# Minibinder variants against peptide deformylase

The target was peptide deformylase from Actinomycetota.

Target sequence: MAVLPIRKFPDPVLREKTLPVEKIDDELHKLIKNMADTMYAAPGVGLAANQVGILKSVVVVDIDEGLMVFLNPEITWYGNETEEGEEGCLSVYPQEIQVMIPRSTKIRFKAKNEKGEPVEFEAEGLLARALQHEVDHIHGILILDRTSPEERRRALKDLAGKTLV

Starting minibinder: GPSSATPEERALIERVIRRLARNPAARERLERYRAILAAGSAEAIEEFRRDYEENQKEMMRLF

The predicted pose of the binder on its target:
């Protein structure tokens, strides 16, 4: 059981393409367990594998509905209605940076679970927001890319003042 | 038991307790929520609802 180091902006691993999970094996199960431990200890309600330096398409989410594990996640449909919401990211100094992010209020989501079984469902509300955030990570997209130019400039200025190590 | 929490609320409190147990910095809130679940009174459950709603707003921004 291990809490892994969370990679922090501007670490290049946060921008790298993740690769599909092909095998359900002990190495994958250990990664999933360590990702969950890392998410809970942070604390956070979502985490993608590249945030802990592993370039695999794996996300974990727990919005107080139990741990959900998604392999090779894909959003197959985005609803037309969007809602602004404040988001922090465990990789972007969440104690200091929260930014307004527009997200679709409903999505259709497809993945495999930790047993390799297909799952597909409509998500809405907080779950839809969390899944869009984590799928963005899998594609190397950060909340800094999704927020307004003005909020991005302010966030980057704040980060330059505090995080230049 | 004879708590005023619904079965769904008790299940939620139990899931939150399991999550908080994995966060070393949340020990005080963990102990409070364990005491709330054990007491089960209407007053205790209402305290959970208020504290959880406030905490959820903050936590549910941390992806």

All structures and binding outcomes here were predicted by computation, and none was measured experimentally.

## Helix 1, its adjoining loop and the C-terminal residue

The first mutant was R19H/F63H. Binder R19, in helix 1, lay against target Y40 and formed a salt bridge with D64. The binder's terminal F63 sat among target V45, E87, L126, R129, A130 and H133, with a main-chain hydrogen bond to G88. The pair scored below the starting design and could not be placed reliably on the target. Histidine is mostly neutral, yet more polar than phenylalanine, so either lost charge or poorer packing could have been responsible.

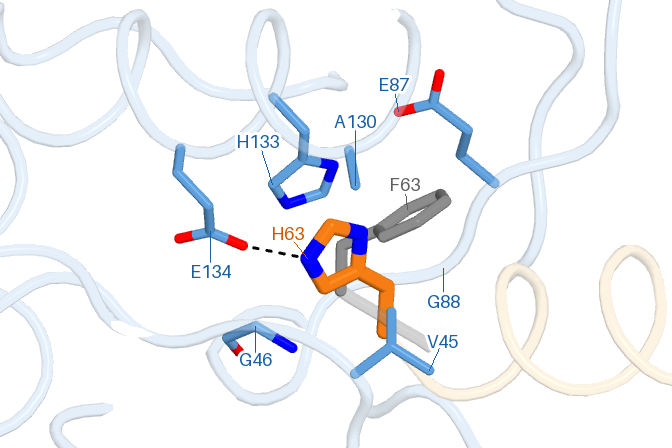
F63H, with the old side chain in gray, the new one in orange and target residues, including V45, E87, A130 and H133, in blue. These views use one predicted model apiece and draw its polar contacts as dashes; the text follows the consensus of the predictions, so the two can differ.

R22D reversed the charge of a helix 1 arginine that paired with target D37 and leaned on Y40. It was predicted to weaken binding, and no dependable bound arrangement emerged. An aspartate would probably repel target D37 and offer little surface to the tyrosine.

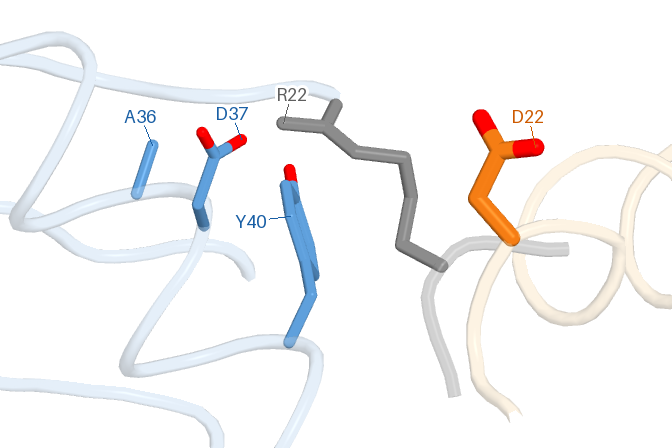
R22D beside target A36, D37 and Y40.

In the loop after helix 1, N23L replaced an asparagine that rested on target P43. The modelled interface deteriorated, leaving the binder's position uncertain. Leucine would seem a reasonable partner for proline, and the contacts did not explain the result.

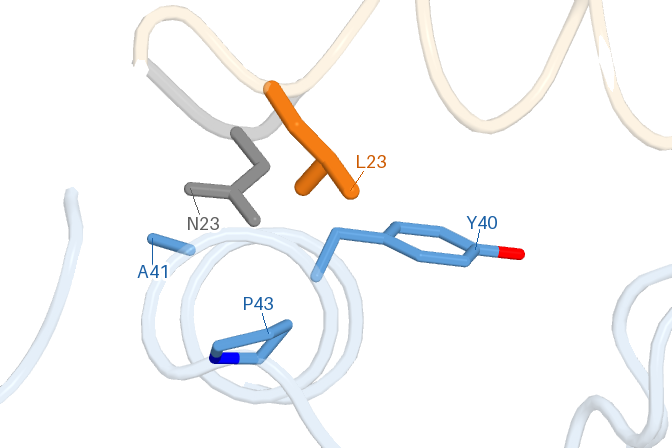
N23L near target Y40, A41 and P43.

R15L removed a helix 1 arginine that hydrogen-bonded to the backbone of target D64 and lay along E65. The mutation was predicted to be damaging and gave no convincing complex. Leucine has neither a side-chain hydrogen-bond donor nor a positive charge, which likely made it a poor match for this acidic loop.

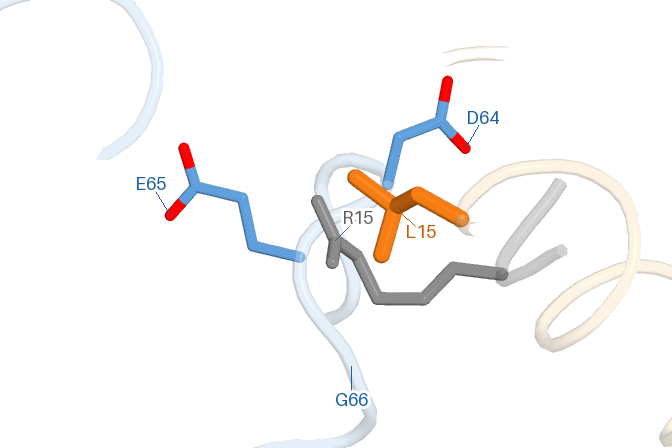
R15L with target D64, E65 and G66.

## The end of helix 3 and the tail

R61H, also made on the starting design, altered a helix 3 residue that formed a salt bridge with target E86 and a backbone hydrogen bond with G88. This mutant scored below the start. Its placement was unresolved, but a shorter, largely uncharged histidine would be expected to give up the ion pair.

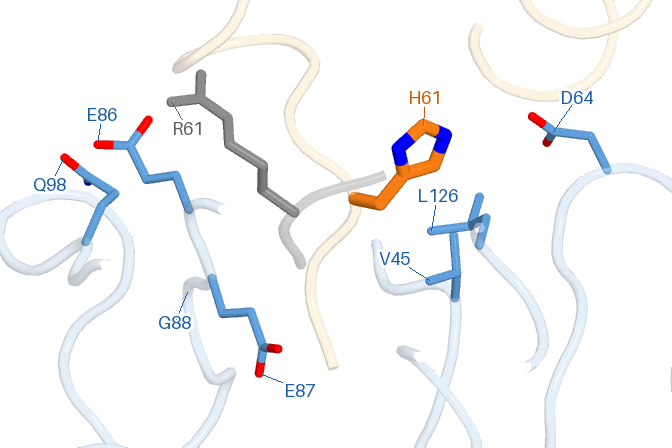
R61H and its target surroundings, including E86, E87, G88 and Q98.

Next door, L62G stripped the side chain from a tail residue whose only steady contact was a backbone hydrogen bond to target V45. The modelled interface improved, and this mutant became the current lead. Binder G62 kept that bond and added one to target G46, while binder M60 gained a backbone bond to target G88 and left L126. Binder M59 shifted from target P43 and G44 to I63 and D64. Removing a bulky side chain that did no steady packing probably let the main chain settle more favorably.

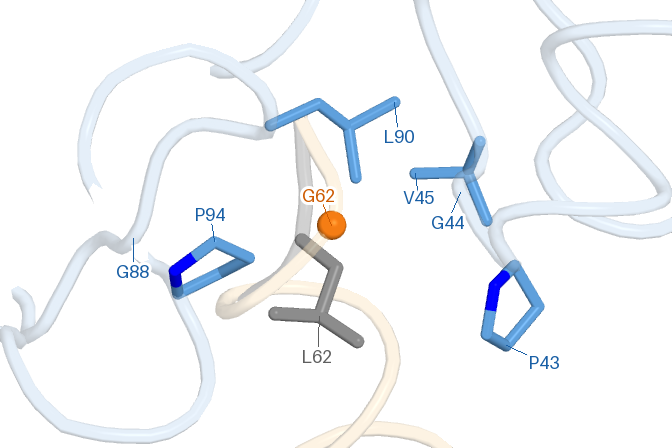
L62G amid target P43, G44, V45, G88, L90 and P94.

## Helix 1 and the acidic loop

On the L62G background, R19E put an acid in place of the arginine that touched target Y40 and paired with D64. It was predicted to weaken binding severely. No trustworthy docked structure resulted, and the likeliest explanation was that attraction to target D64 had turned into repulsion.

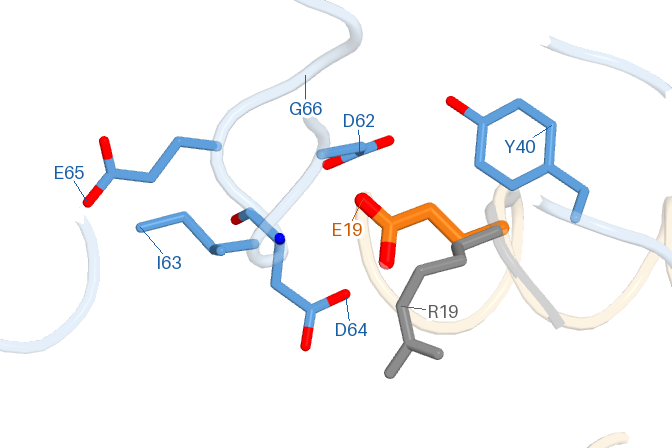
R19E, with the mutant laid onto the earlier design's pose, near target Y40, D62, D64 and E65.

R15G/R19N exchanged two arginines together: binder R15, which contacted target D64 and E65, and binder R19, which bridged target Y40 and D64. The mutant scored below the current lead. Binder G15 made no lasting contact, while N19 reached the backbone of target D64 and touched E65. Binder L20 and R29 now met target D64, and binder Q56 met target L126, but binder V16, R22 and Y52 each lost an interaction. The rearranged contacts apparently did not make up for what was removed.

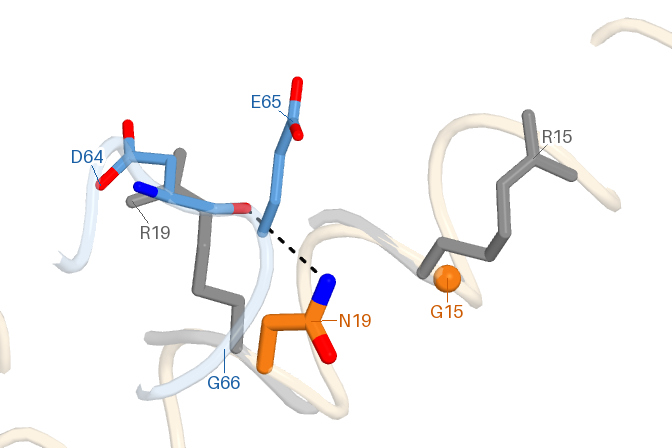
R15G/R19N, with the old binder laid onto the new pose, beside target D64, E65 and G66.

## The surface around target P43 and the pocket at H133

N23M/F63L changed two separate sites. Binder N23 touched target P43, while binder F63 occupied the pocket lined by target V45, E87, L126, R129, A130 and H133, its backbone now bonded to L90. The combination was predicted to strengthen binding greatly and was carried forward with L62G. Binder M23 covered both target Y40 and P43. Binder L63 nestled against target E87, A130 and H133, with hydrogen bonds from its backbone to G88 and H133.

Among the wider shifts, binder R19 moved from target Y40 to V45, binder N55 bonded to target D64, and binder Q56 reached target L126. Flexible methionine may have fitted the loop site where branched leucine had not, and a smaller terminal residue may have seated the tail better. Neither mutation was tested alone, so the credit could not be divided.

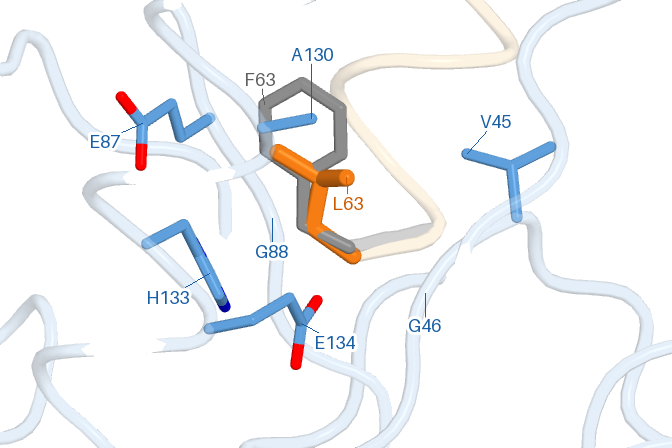
F63L among target V45, E87, G88, A130 and H133.

L63W then enlarged the terminal residue, which had been touching target E87, A130 and H133. The modelled interface deteriorated. Tryptophan kept the backbone bonds and also reached target V45, L126 and R129, but binder R19 lost its packing against target V45, D62 and D64 and returned to Y40. The large ring may have been accommodated at the expense of helix 1, so a wider local footprint did not mean a better overall fit.

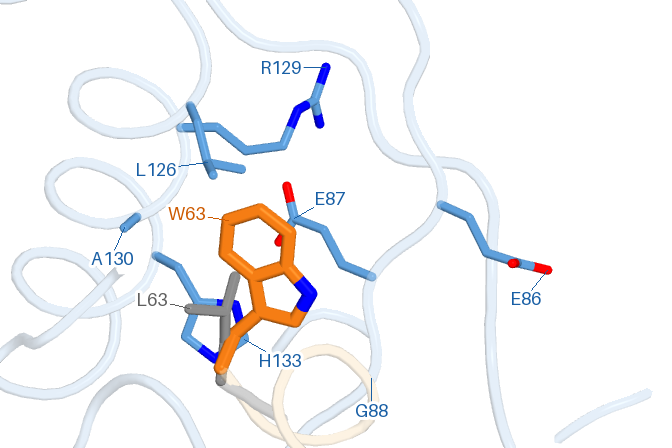
L63W with target E87, G88, L126, R129, A130 and H133.

M23R/M59E introduced charges in place of two binder methionines, M23 on target Y40 and P43, and helix 3's M59 on target V45, I63 and D64. This was predicted to be highly damaging, and the binder found no well-defined position. Both sites were largely nonpolar, and the glutamate may also have been repelled by target D64, though either mutation could have dominated.

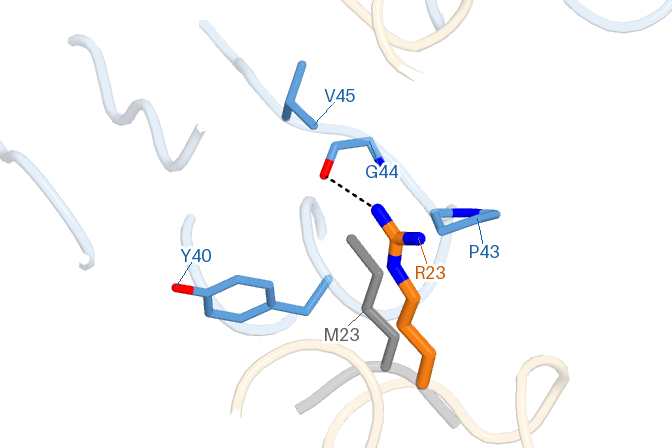
M23R near target Y40, P43, G44 and V45.

## Around target D64, and the binder's tail and loops

V16A trimmed a helix 1 valine that pressed against target D64. It was predicted to be advantageous and joined N23M, L62G and F63L in the current lead. The alanine only grazed the aspartate, against which binder Y52 now packed, although binder N55 lost its hydrogen bond there. Binder A25 also reached target P43. Less hydrophobic bulk beside the carboxylate plausibly let the neighbors fit more comfortably.

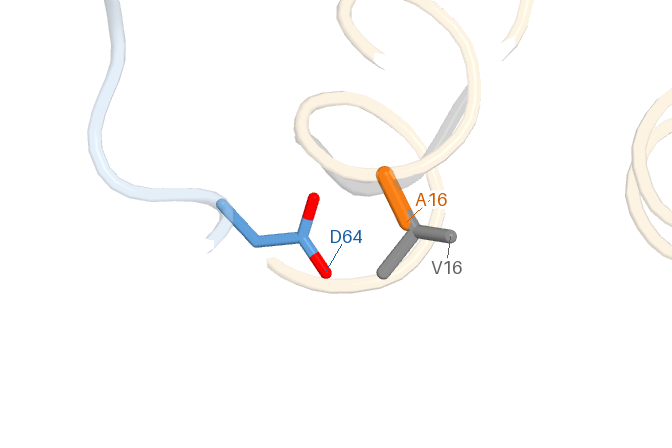
V16A next to target D64.

A16V/L63Q restored the valine where alanine had skimmed target D64, and put an amide in place of the leucine against target E87, A130 and H133. The mutant scored below the current lead. Binder V16 again pressed on target D64, and binder R19 lost contact with target V45. Binder Q63 added a side-chain hydrogen bond to target H133 and a backbone one to Q51. Since valine had already proved less favorable than alanine, the glutamine's own effect remained unclear.

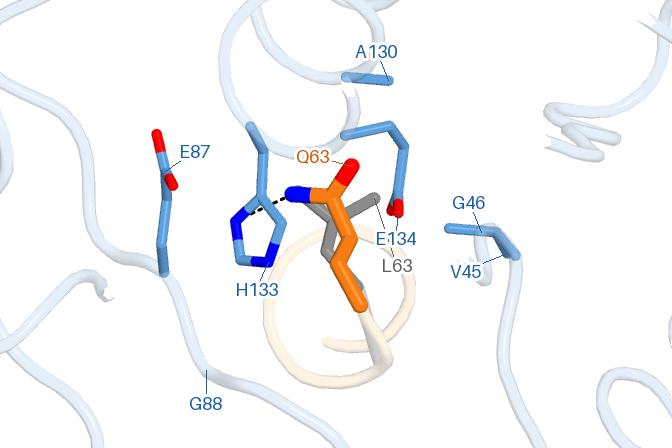
L63Q among target V45, E87, G88, A130 and H133.

R19M kept a long side chain but removed the charge from a residue that lay across target Y40, V45 and D62 and formed a salt bridge with D64. The modelled interface deteriorated sharply. Methionine still made contact with target V45, D62, I63 and D64, but the ion pair was gone, as was binder Y52's packing on the aspartate. Together with the other replacements at position 19, this suggested that packing could not substitute for the positive charge.

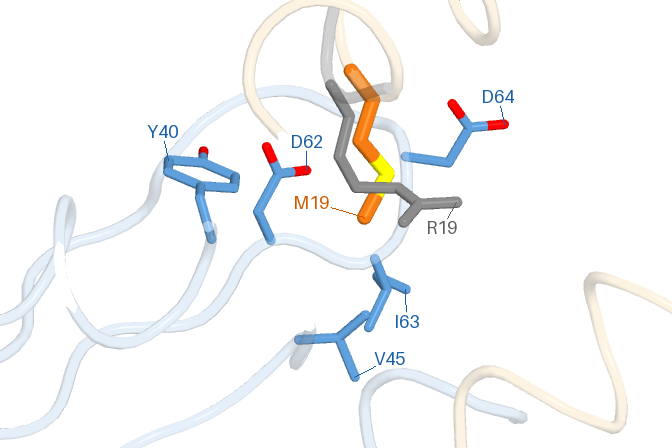
R19M with target Y40, V45, D62, I63 and D64.

G62S added a small side chain to the glycine whose backbone bonded to target V45. It was predicted to be tolerated, with essentially no change, and the current lead kept glycine. Serine preserved the same hydrogen bond, implying that the earlier gain owed more to small size than to glycine's special flexibility.

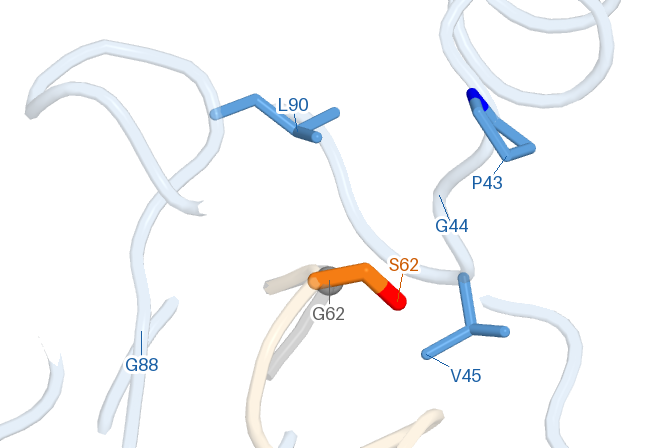
G62S beside target P43, G44, V45, G88 and L90.

S41T altered a binder loop residue with no persistent target contact. It scored about level with the current lead and was not retained. Threonine likewise stayed clear of the target, which probably explained the indifference.

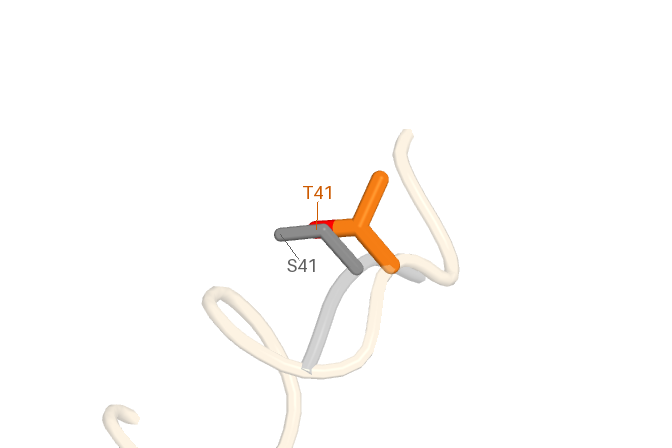
S41T in a binder loop, with no target residue near enough to be drawn.

## What the target wants from a binder

The best design overall carried V16A/N23M/L62G/F63L. It scored far above the start, and its interface was predicted with confidence.

Final sequence: GPSSATPEERALIERAIRRLARMPAARERLERYRAILAAGSAEAIEEFRRDYEENQKEMMRGL

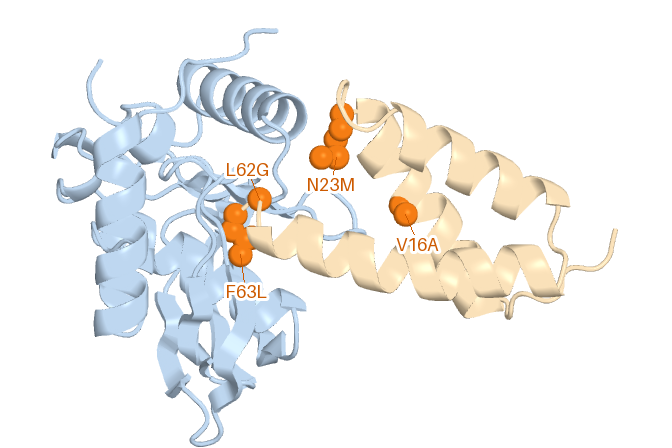
The final complex, with the target in pale blue, the binder in pale orange and the side chains that differ from the start as orange spheres.

The predictions favored arginines facing the target's acids: binder R15 at target D64 and E65, binder R19 at target D64, binder R22 at target D37 and binder R61 at target E86. Neutral or acidic replacements fared worse wherever tried, most severely at position 19. Beside these charges, alanine was preferred to valine at binder position 16.

In the tail, the predictions favored backbone hydrogen bonds to target V45, G88 and H133, with glycine or serine at binder position 62. The best combination placed binder L63 in the pocket and binder M23 over target Y40 and P43, although those two arrived together. Binder Y52, M59 and M60 also contributed contacts, but were never varied alone. The modelled results argued against leucine at binder position 23 or 62, tryptophan at 63, and the charged pair M23R/M59E.